The target is a bacterial DNA-binding protein of the MmcQ/YjbR family, or possibly one domain of it.

Target sequence: MTPAAFRKLALSHHETEERQHMNHPDFRVAGKIFATLGYPDKTRGMVKLSPEDQHYFSKDYPDIFIPVKGAWGRRGATSVQLKAAKKEVLAKAIAAAWRNVAPRRLVQPKNST

The starting binder is a 66-residue minibinder with two helices: PSPARRRELIADLIDIVQEVTRMFRAYLAQLRRAGKATTASIARAYQDKADLLEQHGGPIVRELNN

Predicted structure:
Amino acid sequence: MTPAAFRKLALSHHETEERQHMNHPDFRVAGKIFATLGYPDKTRGMVKLSPEDQHYFSKDYPDIFIPVKGAWGRRGATSVQLKAAKKEVLAKAIAAAWRNVAPRRLVQPKNST
Amino acid sequence: PSPARRRELIADLIDIVQEVTRMFRAYLAQLRRAGKATTASIARAYQDKADLLEQHGGPIVRELNN
Repeated sequence: MTPAAFRKLALSHHETEERQHMNHPDFRVAGKIFATLGYPDKTRGMVKLSPEDQHYFSKDYPDIFIPVKGAWGRRGATSVQLKAAKKEVLAKAIAAAWRNVAPRRLVQPKNST
Repeated sequence: PSPARRRELIADLIDIVQEVTRMFRAYLAQLRRAGKATTASIARAYQDKADLLEQHGGPIVRELNN
């Protein structure tokens, strides 16, 4: 997948905007970053997964999803190797990151019956 | 939090601050090399540093205080 394809997938989510930090594109829902591009280099992105989702994505696709080292990774930050990522898998990871960061009102706001 | 949890949270916070600081310093060096270190671009870099620290470090600080 390309950076442009990553960007398109990230921006497909409700109330998502693209901004940047330190010249790295980022994608935010309600002001909070759930995904980035170009860090630490242009071949990679990052998705802010829950530790549970990170475990499953990195286990099932270890060549694509690699926990970031240190505290960032322990708290769910997950590196994405863009060239190895396929559309379907990347779309699922980005959606999981969006749900992890989005306010609850955006994450399936329906009656619990 | 437990003493063990507190030590873990402090280590995580230090690691996050160190990485954000590394990113910030690398970005400032990039701006200087490109001749783009202006008052505005430096101010934006400081704002980005603060935003990253709040999003990634803020929850840790709040847990340490509870």

The site on the target spans strand residues R19 to H21, R28, K32 and I33, loop residues M22, N23, G31, Y39 and G70, and helical residues A71, W72, R74 and R75. However believable they look, the structures and binding effects here are computed, not measured. Every change is in the binder, and each variant is built on and compared with the template, the best design so far.

## Variant 1

Once Y27Q + H56M is introduced, the binder is predicted to bind far more weakly. In helix 1, Y27 lies against the target's M22 and N23, whereas glutamine only grazes target H21. In helix 2, H56 hydrogen-bonds to target K48 and rests on W72, whereas methionine just brushes target K48 and R75. The binder shifts, and its M23, F24 and D48 give up interactions with target M22, which contacts gained elsewhere apparently cannot replace.

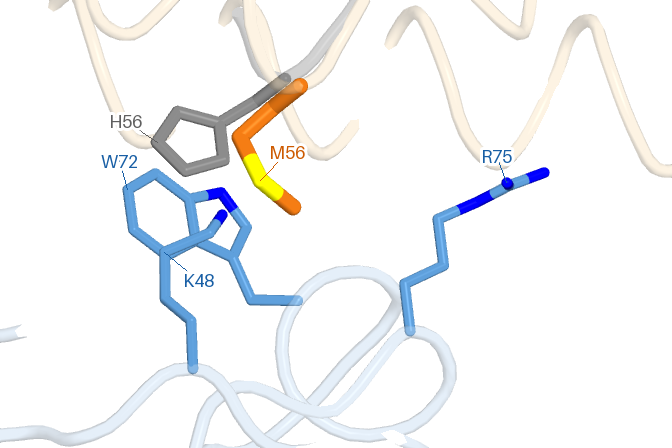
H56M near target K48, W72 and R75, with the old side chain gray, the new one orange and target residues blue. Each close-up shows one of several predicted models, with close polar atoms joined by dashes; the text goes by what most predictions agree on, which may be fewer bonds.

## Variant 2

Swap in E19S + M23I + Y27F and the binder is expected to end up much weaker. No reliable complex emerges, so only the old contacts can be read. E19 hydrogen-bonds to target Y39 and touches W72, M23 covers target M22 and Y39, and Y27 meets target M22 and N23. Serine may be too short, isoleucine is branched, and phenylalanine lacks the hydroxyl, but their effects cannot be separated.

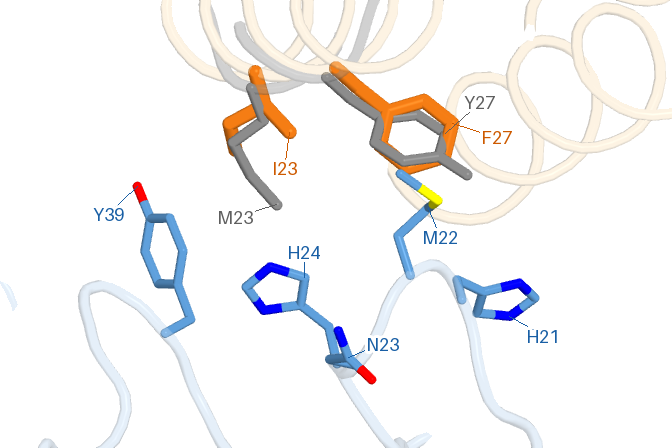
M23I and Y27F beside target M22, N23 and Y39.

## Variant 3

The binder with V20I + L52Q + Q55Y is a weaker predicted hit than the template. Each position keeps its target partners: I20 has W72, Q52 has H21 and M22, and Y55 has K32 and I33, backbone hydrogen bond included. Binder H56, however, lets go of target K48. Polar glutamine may suit the largely nonpolar H21 and M22 surface less well than leucine, though no change is isolated.

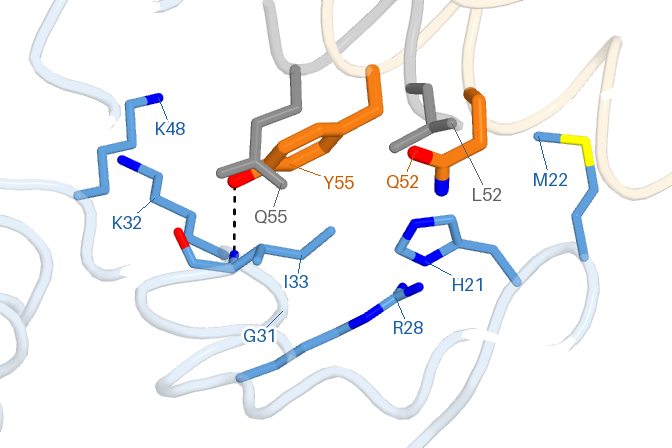
Q55Y and L52Q among target H21, M22, K32 and I33.

## Variant 4

If R22W + L52T + H56V is introduced, predicted binding weakens sharply. The binder has no dependable placement on the target. In the template, R22 only skims target Y39, while L52 covers target H21 and M22, and H56 reaches target K48 and W72. Threonine and valine are short, β-branched and less favorable in helices, so they may both underfill the interface and loosen helix 2.

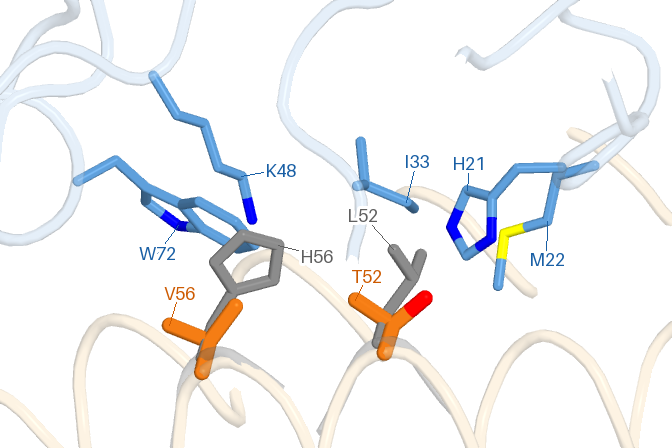
H56V and L52T facing target H21, M22, K48 and W72.

## Variant 5

In the Q18R + A26Q + R44K variant, the binder's modelled hold on the target is stronger. Positions 18 and 26 in helix 1 have no lasting target contact before or after. In helix 2, K44 hydrogen-bonds to the backbone of target Q20, where R44 has no steady partner. Meanwhile, binder H56 loses its hydrogen bond to target K48. The new bond may help, but the gain belongs to the set, and all three changes enter the template.

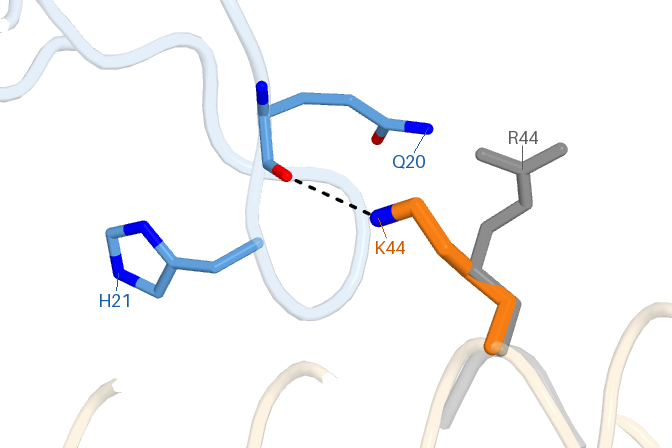
R44K next to target Q20 and H21.

## Variant 6

Introduced into this template, H56M is a predicted improvement for binding. Histidine here touches target K48 and W72 without a hydrogen bond, while methionine keeps only W72, whose indole ring plausibly suits a flexible, nonpolar chain. Binder Q55 gains a hydrogen bond to the backbone of target G31, although it leaves target K32, M23 leaves target M22, and K44 loses its bond to target Q20.

H56M is carried forward. This result casts suspicion on Y27Q in variant 1, though that variant has a different template.

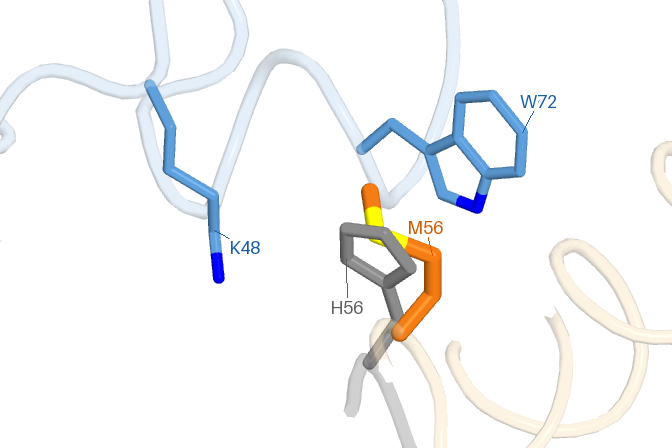
H56M alongside target K48 and W72.

## Variant 7

Once T39E is introduced, the binder is predicted to be neither tighter nor weaker. Neither side chain at this helix 2 position engages the target steadily. A salt bridge appears between binder E63 and target R75 without evident benefit, and the template stays as it is.

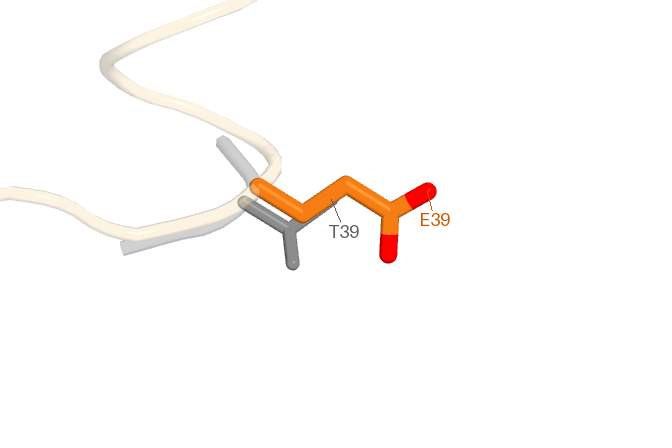
T39E, with no target residue close enough to draw.

## Variant 8

Swap in K49F + Q55N + M56L and the binder ends up weaker in the prediction. F49 settles against target M22, which lysine hardly reaches. N55 preserves the hydrogen bonds to the target's G31 and I33 backbone, and L56 still meets target W72. The contacts do not explain the loss.

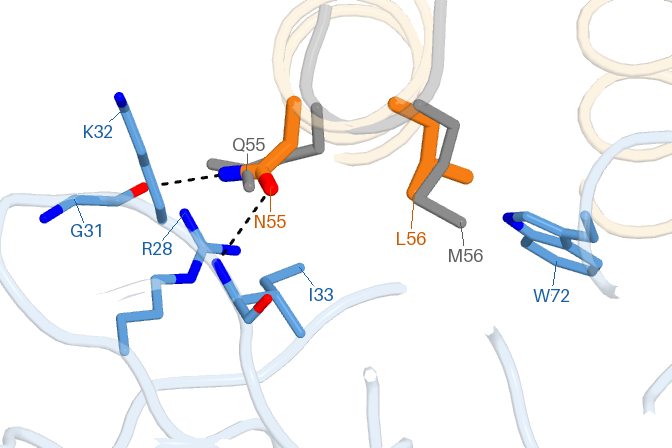
Q55N and M56L near target G31, I33 and W72.

## Variant 9

The binder with R32E is predicted to be a comparable hit to the template. This helix 1 position has no stable target contact with either charge, which probably explains its tolerance. Binder Q55 regains target K32 and binder E63 pairs with target R75, but the change is not kept.

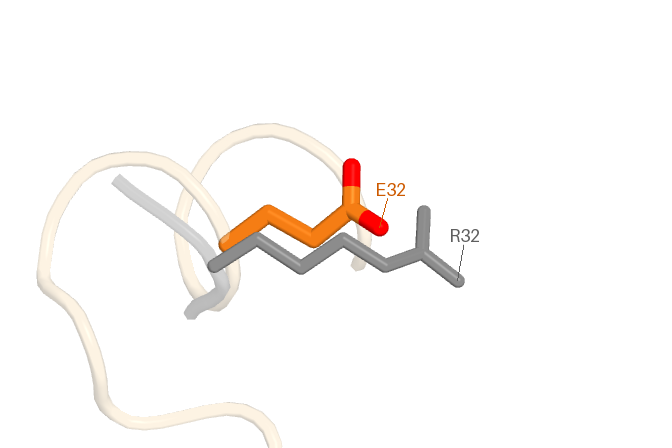
R32E, shown without target residues because none is close enough.

## Variant 10

If F24A + Y27H + M56L is introduced, binding is expected to weaken. Alanine scarcely reaches target M22, which F24 presses against, and H27 keeps target M22 but loses N23. L56 stays on target W72, and binder M23 returns to target M22. Shrinking the aromatic cover over this loop is a likely cost, but M56L, shared with variant 8, could also contribute.

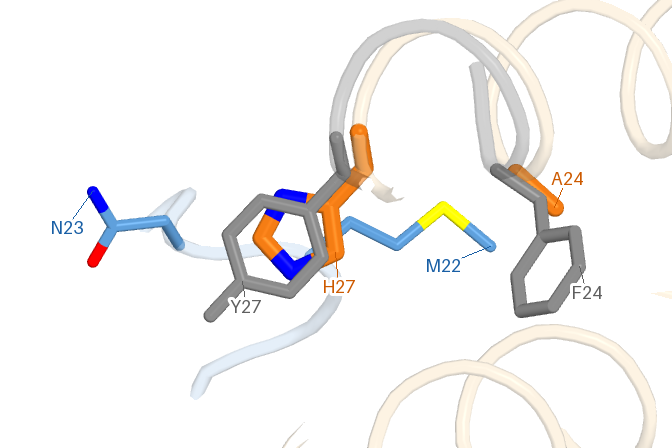
Y27H and F24A at target M22 and N23.

## Variant 11

In the L52P variant, the binder's predicted hold is far weaker. L52 sits against target H21 in the template, and with proline no trustworthy binding arrangement is found. Proline lacks the backbone NH that a helix needs, so it probably distorts helix 2 as well as removing the leucine contact.

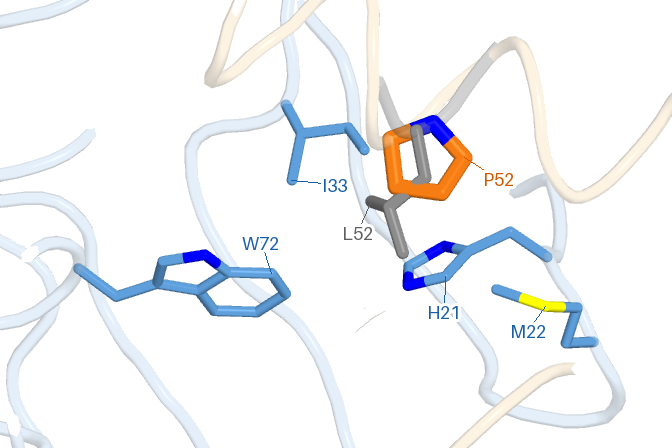
L52P with target H21, M22, I33 and W72.

## Variant 12

Introduced together, T39E + M56R is a computed improvement for binding. E39 again makes no steady target contact, and R56 takes over from methionine on target W72. Arginine can lay its long chain along an indole and offer a cation–π interaction, which might explain the gain. T39E alone is neutral on the same template, pointing to R56, although the changes could cooperate. Both join the template.

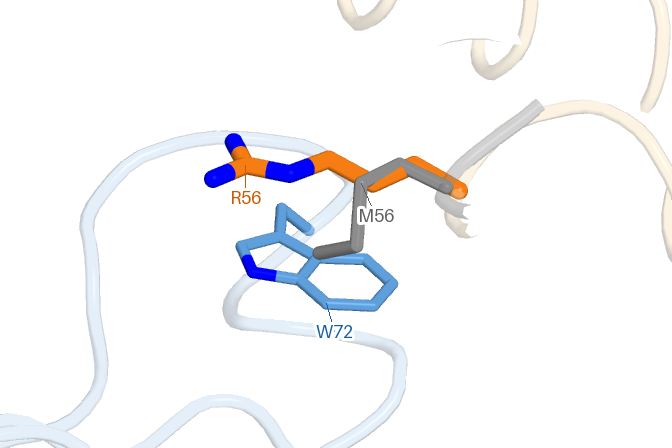
M56R beside target W72.

## Variant 13

Once Q26F is introduced, modelled binding is about the same. Q26 in helix 1 has only a glancing contact with target Y39, and phenylalanine finds no regular partner. A ring seems to add little at this edge of the interface, and Q26 remains.

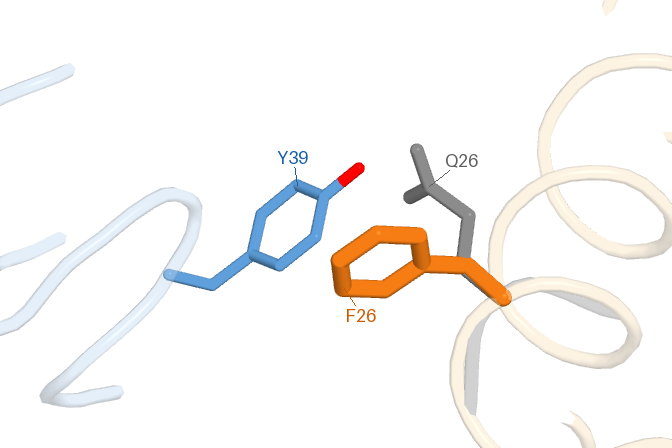
Q26F near target Y39.

## Variant 14

Swap in A43S and the binder is expected to bind much like the template. Neither residue at this helix 2 position maintains a target contact, so the added hydroxyl presumably has nothing to gain. A43 stays.

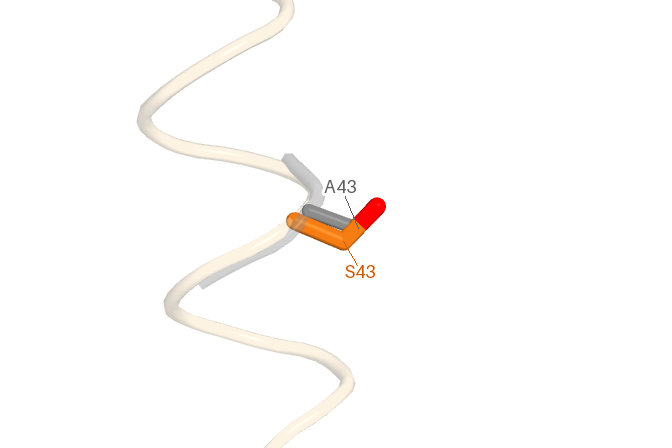
A43S, with no target residue near enough to show.

## Variant 15

The binder with I16S + Q55L is a weaker hit than the template by prediction. I16 in helix 1 fits against target A71, which serine barely reaches. L55 still touches target I33, but loses K32 and the hydrogen bonds to the G31 and I33 backbone, since leucine has no polar side-chain group. Either loss could account for the decline.

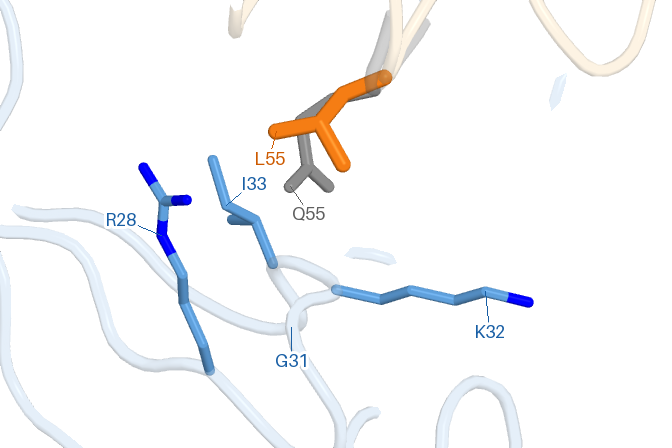
Q55L opposite target G31, K32 and I33.

## Variant 16

If K49P + D51L + Q55K is introduced, computed binding falls steeply. No credible complex is obtained. K49 contributes little direct contact, but proline there may break helix 2. Leucine cannot replace the salt bridge from D51 to target R28, and K55 would bring positive charge toward target K32 in place of the glutamine that bonds to the nearby backbone. The individual costs are unknown.

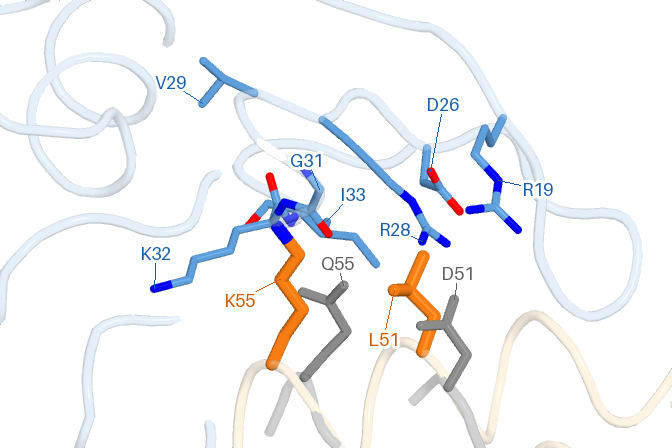
Q55K and D51L, overlaid on the template's pose, near target R28, G31, K32 and I33.

## Variant 17

In the D15E + I60Y variant, the predicted hold on the target is essentially unchanged. The longer E15 keeps the packing and backbone hydrogen bond at target A71, and adds contact with G70 and a salt bridge to R74. Y60 stays against target R75 and also bonds to the A71 backbone. These fairly exposed interactions may do little more than replace those with water. Neither change is kept.

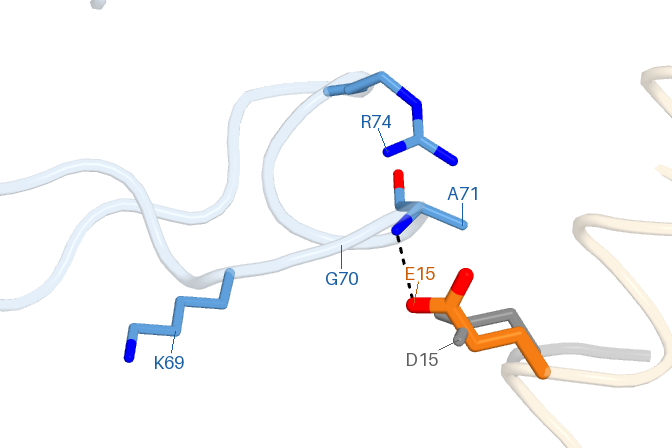
D15E by target G70, A71 and R74.

## Variant 18

Introduced into this binder, F24V + L52F + I60F is a large predicted setback. The smaller V24 still touches target M22. F52 keeps target H21 but trades M22 for I33, and F60 adds target A71 to R75. Binder D48 stops packing against target M22, although binder M23 moves onto it. A poorer fit around that methionine is a plausible cause, but no single change can be blamed.

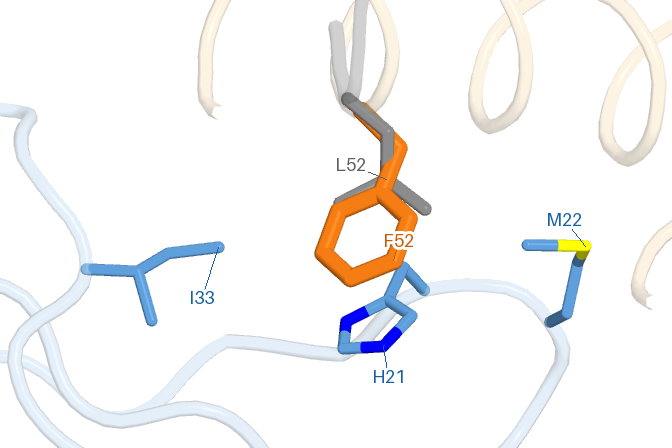
L52F among target H21, M22 and I33.

## The resulting design and what the target favors

The best design is variant 12, which differs from the start by Q18R + A26Q + T39E + R44K + H56R. It is predicted to bind far better than the start, and its interface is modelled with confidence.

Final sequence: PSPARRRELIADLIDIVREVTRMFRQYLAQLRRAGKATEASIAKAYQDKADLLEQRGGPIVRELNN

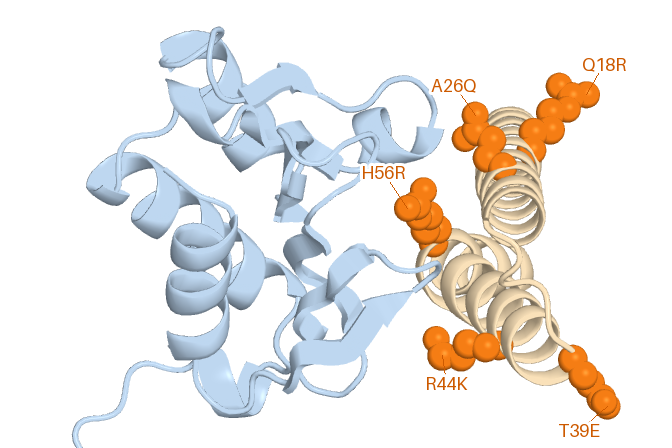
The final complex, with the target pale blue, the binder pale orange and side chains that differ from the start as orange spheres.

The predictions favor close cover of target H21, M22 and N23 by the binder's aromatic F24 and Y27 and aliphatic L52, with D48 bonding to the M22 backbone. Along the neighboring strands, they favor binder Q55 bonding to the G31 and I33 backbone and the acidic D51 facing target R28. Against target W72, a long, flexible side chain at binder position 56 does best: methionine improves on histidine, and arginine, paired with T39E, improves on methionine.

The favored design also keeps the nonpolar I16 and I60 against target A71 and R75, the acidic D12 by target R74 and R75, and D15 on the A71 backbone. Binder E19, R22 and M23 gather around target Y39. Most of these preferences rest on grouped changes or on retained contacts, so they are provisional.

The predictions argue against proline within helix 2 and against combinations that shrink the side chains around target M22 or remove the polar contacts at binder positions 51 and 55. Single changes at the peripheral binder positions 26, 32, 39 and 43 make little difference, and extra contacts alone do not ensure better predicted binding.